The binder covers a surface of a helix-turn-helix transcriptional regulator from Bacilli, where helices and their connecting loops present leucines and aromatic rings among polar and charged side chains. The binder is a nanobody of 117 residues, numbered sequentially rather than by an antibody scheme.

Target sequence: MIYQRIKKLADLNEVSIYRVERDSGLSNGAISKWGRTANQTPSSESLKKVADYFGVSVDFLLDSKQKNKVMK

Starting nanobody: QVQLVESGGGLVQSGDSLRLSCTASGRSISDYFLGWYRQAPGKRRELVADITVRGRIYYADSVKGRFTISRDNTKDTVYLQMNSLKPEDTAVYYCNAVNFEELVSYWGKGTQVTVSS

Nothing here is measured; all structures and binding effects are computed. Each variant makes one replacement in the incumbent, the best design so far.

## Variant 1: R56H

Versus the starting design, R56H is predicted to bind about equally well. Neither arginine nor the shorter, mostly neutral histidine at this CDR2 position yields a reliable model of the complex, so there are no contacts to compare. Arg56 stays.

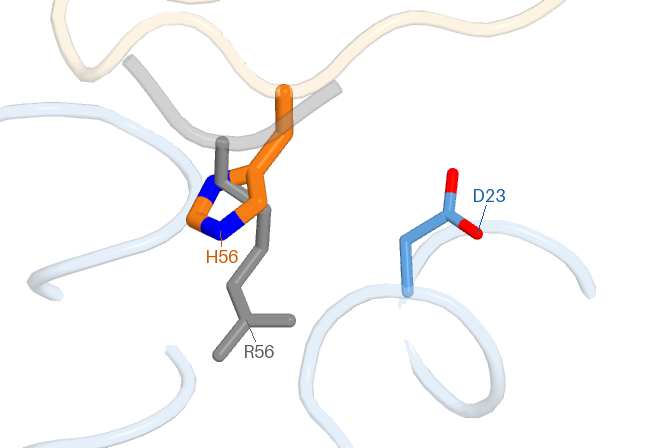
R56H near target Asp23, with the old side chain gray, the new one orange and target residues blue. In every panel, a dashed line is a polar contact in that particular model; the discussion ignores those that don't recur across predictions.

## Variant 2: S105F

S105F in CDR3 is a probable impairment. A large aromatic ring replaces a small hydroxyl group, but the binder's placement is uncertain with either, leaving the loss unexplained. Ser105 stays.

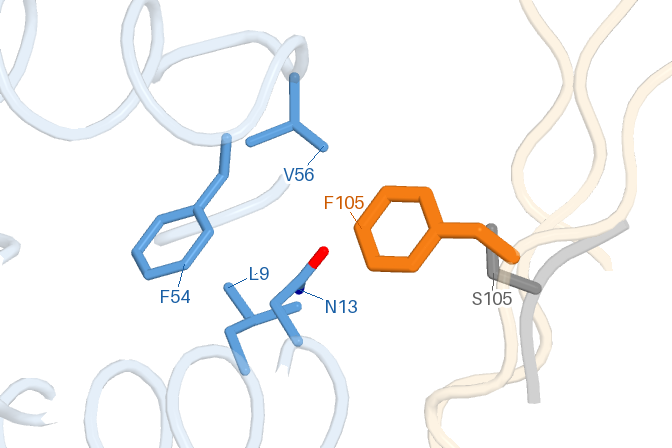
S105F with target Leu9, Asn13, Phe54 and Val56, the old binder laid onto the new pose.

## Variant 3: Y58F

The calculations indicate that Y58F is roughly neutral toward complex formation. Removing this CDR2 hydroxyl leaves the docking unresolved, and the incumbent stands.

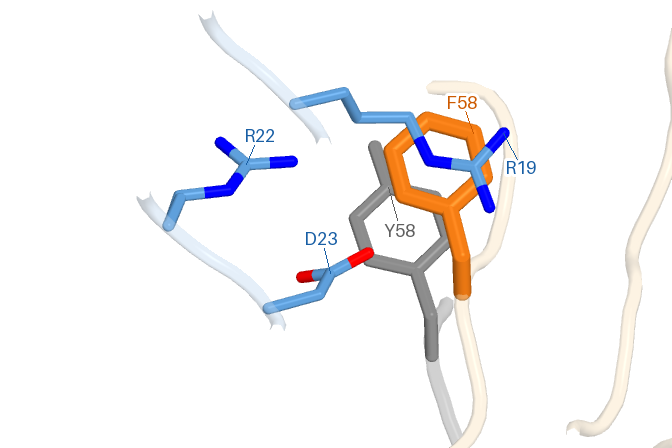
Y58F with target Arg19, Arg22 and Asp23.

## Variant 4: S105E

The short version for S105E: likely worse binding. An acid in CDR3 fails to settle the binder's position, and no dependable contacts show why it does worse. Serine is again retained.

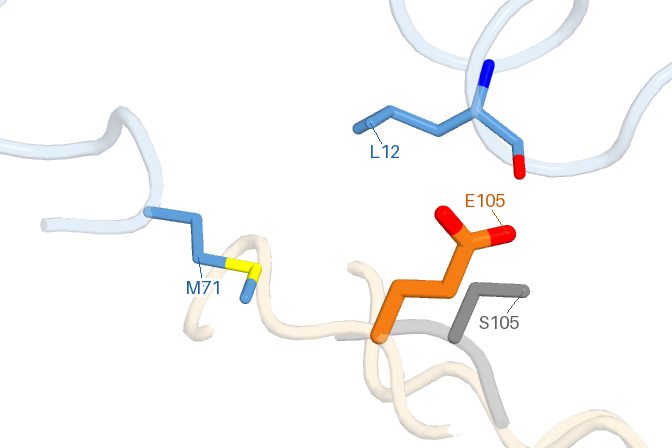
S105E with target Leu12 and Met71.

## Variant 5: F100N

The F100N variant is probably a far stronger binder than the incumbent. With Phe100 in CDR3, the complex has no well-defined arrangement; with Asn100, it does. The asparagine rests against target Leu9 and Phe54 and hydrogen-bonds to target Asn13 and the backbone of Phe54.

A compact amide seems to suit this partly greasy spot because it satisfies polar groups that a phenyl ring cannot. F100N is carried forward.

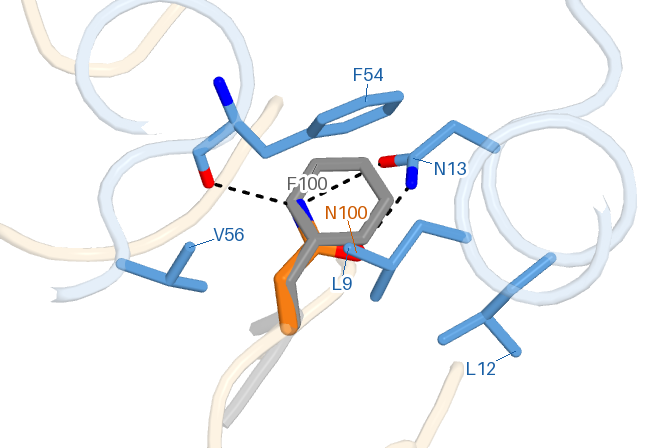
F100N with target Leu9, Leu12, Asn13, Phe54 and Val56.

## Variant 6: V53I

V53I is a probable setback for binding. In CDR2, Val53 sits against target Gly55, whereas isoleucine only grazes Gly55 and Phe54. Binder Phe33 gains contact with target Phe54, but binder Glu101 loses its hydrogen bond to target Ser57. The extra carbon may disturb a close fit against the target's loop. Valine stays.

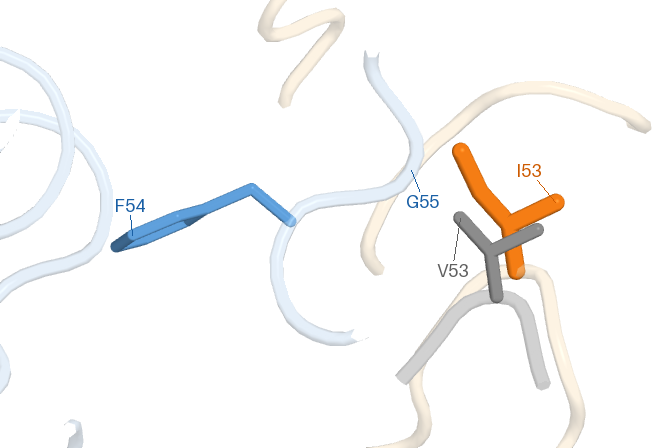
V53I with target Phe54 and Gly55.

## Variant 7: Y58G

The calculations indicate that Y58G disfavors complex formation. Binder Tyr58 now lies against target Arg19, which glycine hardly reaches. Losing the ring's packing surface plausibly accounts for the cost, and tyrosine stays.

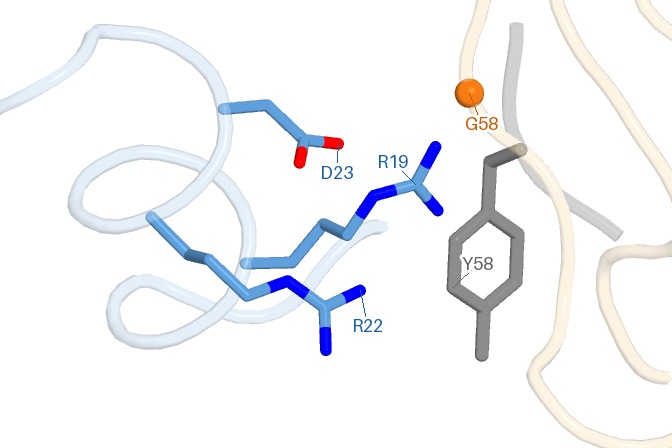
Y58G with target Arg19, Arg22 and Asp23.

## Variant 8: F33Q

In short, F33Q likely weakens binding. The CDR1 phenylalanine packs against target Asn13 and Tyr53; glutamine trades this for a hydrogen bond to Asn13. Binder Asp50 loses its salt bridge to target Arg19, while binder Thr52 and Val53 part from target Tyr53 and Gly55.

New contacts from binder Tyr58, Ser105 and Trp107 apparently do not compensate, suggesting that the ring helps seat neighboring CDR2. Phe33 stays.

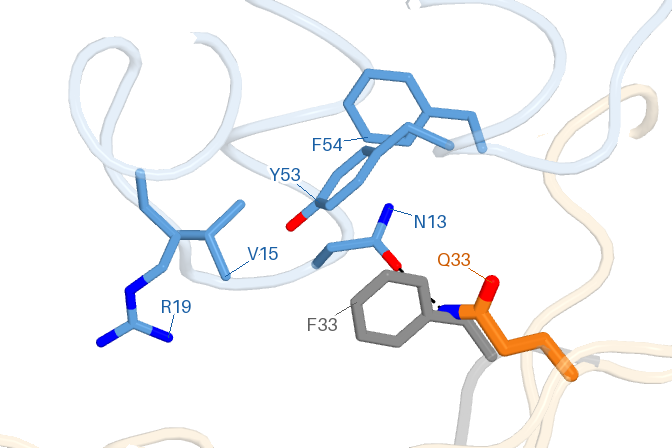
F33Q with target Asn13, Val15, Arg19, Tyr53 and Phe54.

## Variant 9: D50R

Against the incumbent, D50R is probably the stronger binder. Asp50 in CDR2 forms a salt bridge with target Arg19. Arginine gives that up, instead lying along target Asn13 and hydrogen-bonding to it and to target Tyr53.

The pose shifts: binder Phe33 moves from target Asn13 and Tyr53 to Phe54 and Gly55, binder Thr52 leaves Tyr53, and framework Tyr37 meets Asn13. A long hydrogen-bond donor appears more useful here than the ion pair, although the repositioning may contribute. D50R joins F100N.

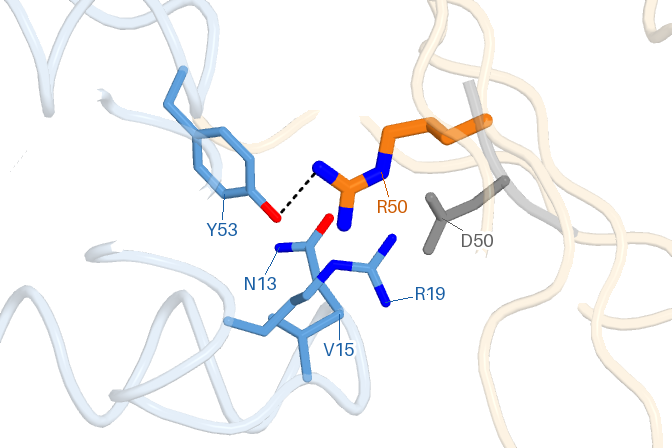
D50R with target Asn13, Val15, Arg19 and Tyr53.

## Variant 10: L103M

L103M is a probable wash for binding. Leu103 in CDR3 touches target Phe60, and the longer, flexible methionine also reaches target Lys8 and Leu12. Either hydrophobic chain seems adequate, with no evident return on the wider contact. Leucine stays.

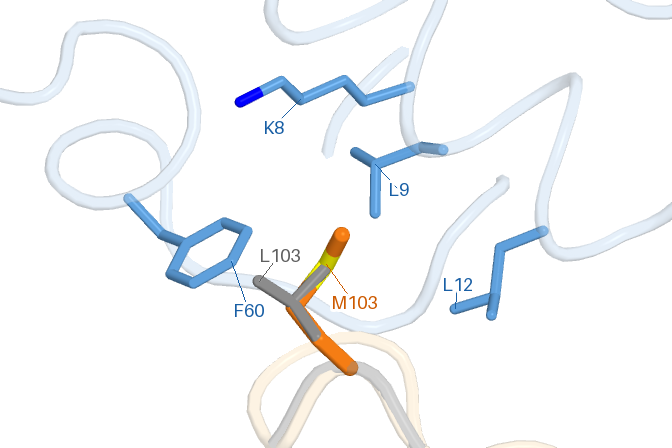
L103M with target Lys8, Leu12, Leu9 and Phe60.

## Variant 11: Y58K

Y58K is computed to disfavor the complex. In the shifted pose, binder Tyr58 packs against target Asp23 and Tyr53. Lysine still touches Asp23 and hydrogen-bonds to its backbone, but forms no salt bridge and leaves Tyr53. Binder Arg50 also loses its hydrogen bonds to target Asn13 and Tyr53. A flexible cation seems a poor substitute for the ring, which stays.

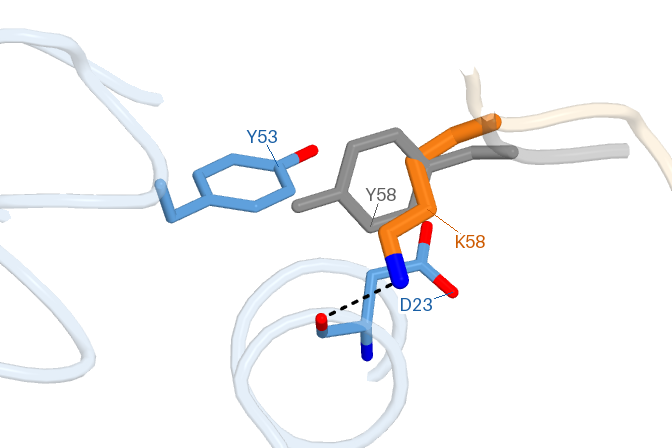
Y58K with target Asp23 and Tyr53.

## Variant 12: Y58G

The short version for Y58G on this incumbent: likely much worse binding. Tyrosine's packing against target Asp23 and Tyr53 disappears, and glycine makes no lasting contact. Binder Tyr37 loses touch with target Asn13, and the bond from binder Glu101 to target Ser57 breaks. The ring may therefore steady the wider interface, and it is kept.

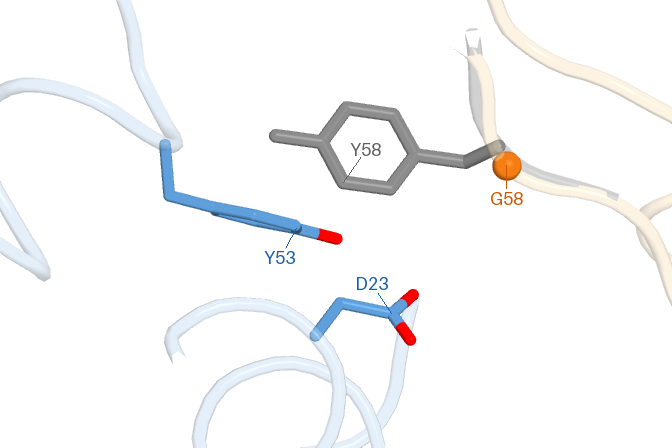
Y58G with target Asp23 and Tyr53.

## Variant 13: Y58F

Versus the incumbent, Y58F is probably an equally good binder. Phenylalanine preserves the packing against target Asp23 and Tyr53, and binder Arg56 adds a hydrogen bond to the Asp23 backbone. In this design the ring appears to matter more than its hydroxyl. With no clear gain, Tyr58 stays.

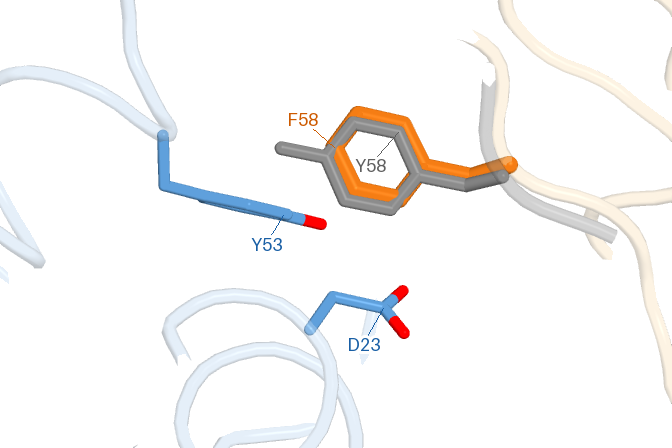
Y58F with target Asp23 and Tyr53.

## Variant 14: N100A

N100A is a probable severe impairment. Alanine removes the CDR3 amide that lies against target Leu9 and Phe54 and bonds to Asn13 and the Phe54 backbone, and the complex can no longer be modelled reliably. Since both phenylalanine and alanine leave it unresolved, asparagine's benefit probably comes from its hydrogen bonds and fit, beyond simply being smaller. Asn100 stays.

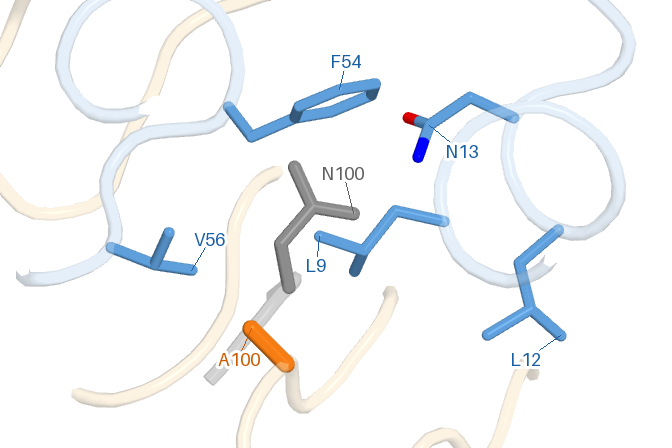
N100A with target Leu9, Leu12, Asn13, Phe54 and Val56.

## Variant 15: E101Q

The calculations indicate that E101Q favors complex formation. At this CDR3 position, both side chains lie against target Val56 and Phe60 and hydrogen-bond to Ser57 and its backbone. These unchanged contacts do not explain the gain, though a neutral amide may be easier to bury than a carboxylate.

Elsewhere, binder Phe33 regains target Asn13 and Tyr53 while leaving Gly55, and binder Tyr37 exchanges its contacts with Asn13 for a hydrogen bond to target Glu14. E101Q is carried forward.

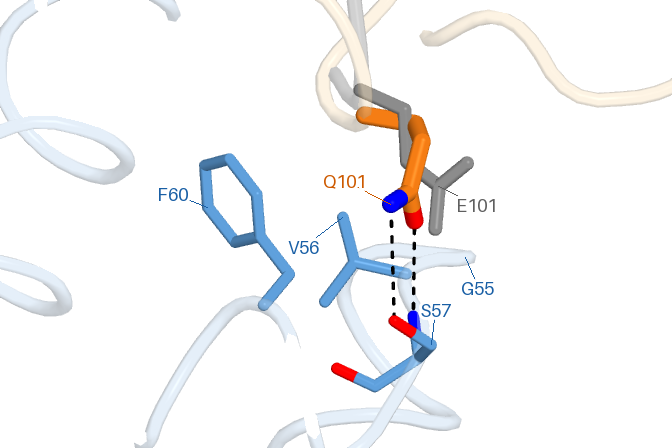
E101Q with target Gly55, Val56, Ser57 and Phe60.

## Variant 16: Y58H

In brief, Y58H likely makes binding far worse. Binder Tyr58 now packs against target Val15, Arg19 and Asp23 and hydrogen-bonds to Asp23 and Tyr53. Histidine merely brushes Arg19 and Asp23.

Binder Asn100 gains packing against target Phe54, but framework Tyr37 and Leu47 lose their contacts with target Glu14, and binder Gln101 loses a hydrogen bond to target Ser57. The smaller, more polar ring apparently cannot fill tyrosine's place. The incumbent stands.

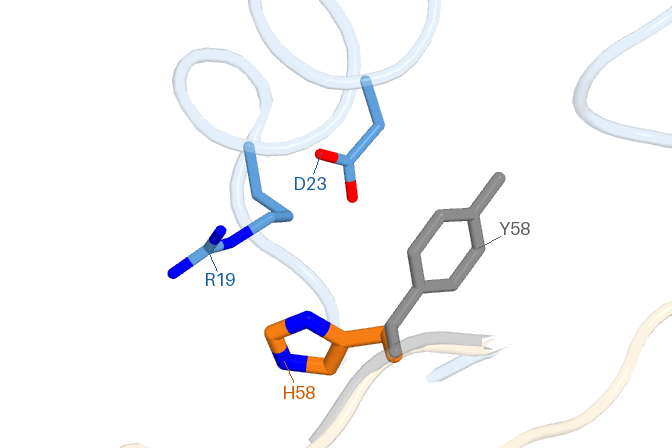
Y58H with target Arg19 and Asp23, the old binder laid onto the new pose.

## The resulting design

The best design is D50R+F100N+E101Q, predicted to bind far better than the start and with a confidently modelled interface.

Final nanobody: QVQLVESGGGLVQSGDSLRLSCTASGRSISDYFLGWYRQAPGKRRELVARITVRGRIYYADSVKGRFTISRDNTKDTVYLQMNSLKPEDTAVYYCNAVNNQELVSYWGKGTQVTVSS

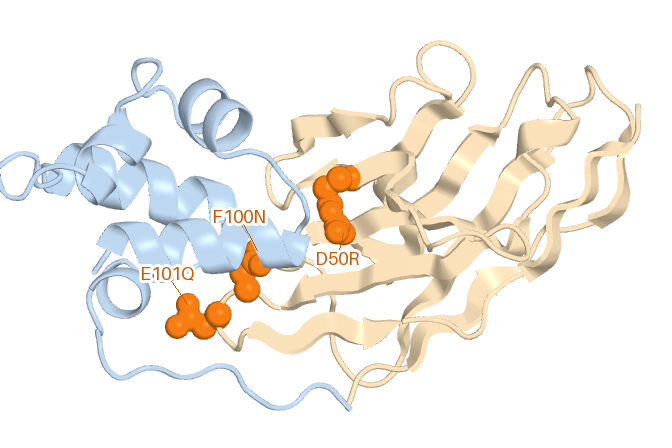
The whole final complex, with the target pale blue, the binder pale orange and side chains that differ from the start as orange spheres.

## What the target wants

The predictions favor amides in CDR3. Binder Asn100 bonds to target Asn13 and the Phe54 backbone, while Gln101 bonds to Ser57 beside Val56 and Phe60. Next to them, leucine or methionine at binder position 103 covers the hydrophobic patch around target Phe60.

In CDR2, they favor Arg50 against target Asn13 and a six-membered aromatic ring at position 58, near target Asp23 and Tyr53. Phenylalanine matches tyrosine there, but is untested alongside Gln101, where the hydroxyl is available for the modelled hydrogen bonds. In CDR1, Phe33 supplies packing against target Asn13, Tyr53 and Phe54. The final model also has salt bridges from binder Arg54 and Arg56 to target Asp52 and Asp23, respectively, and framework contacts with target Glu14, though no variant establishes their worth.

The predictions disfavor phenylalanine or alanine at binder position 100; glycine, lysine or histidine at 58; glutamine at 33; and isoleucine at 53. Phenylalanine and glutamate at 105 also fare worse, but only the unresolved starting design is tested there.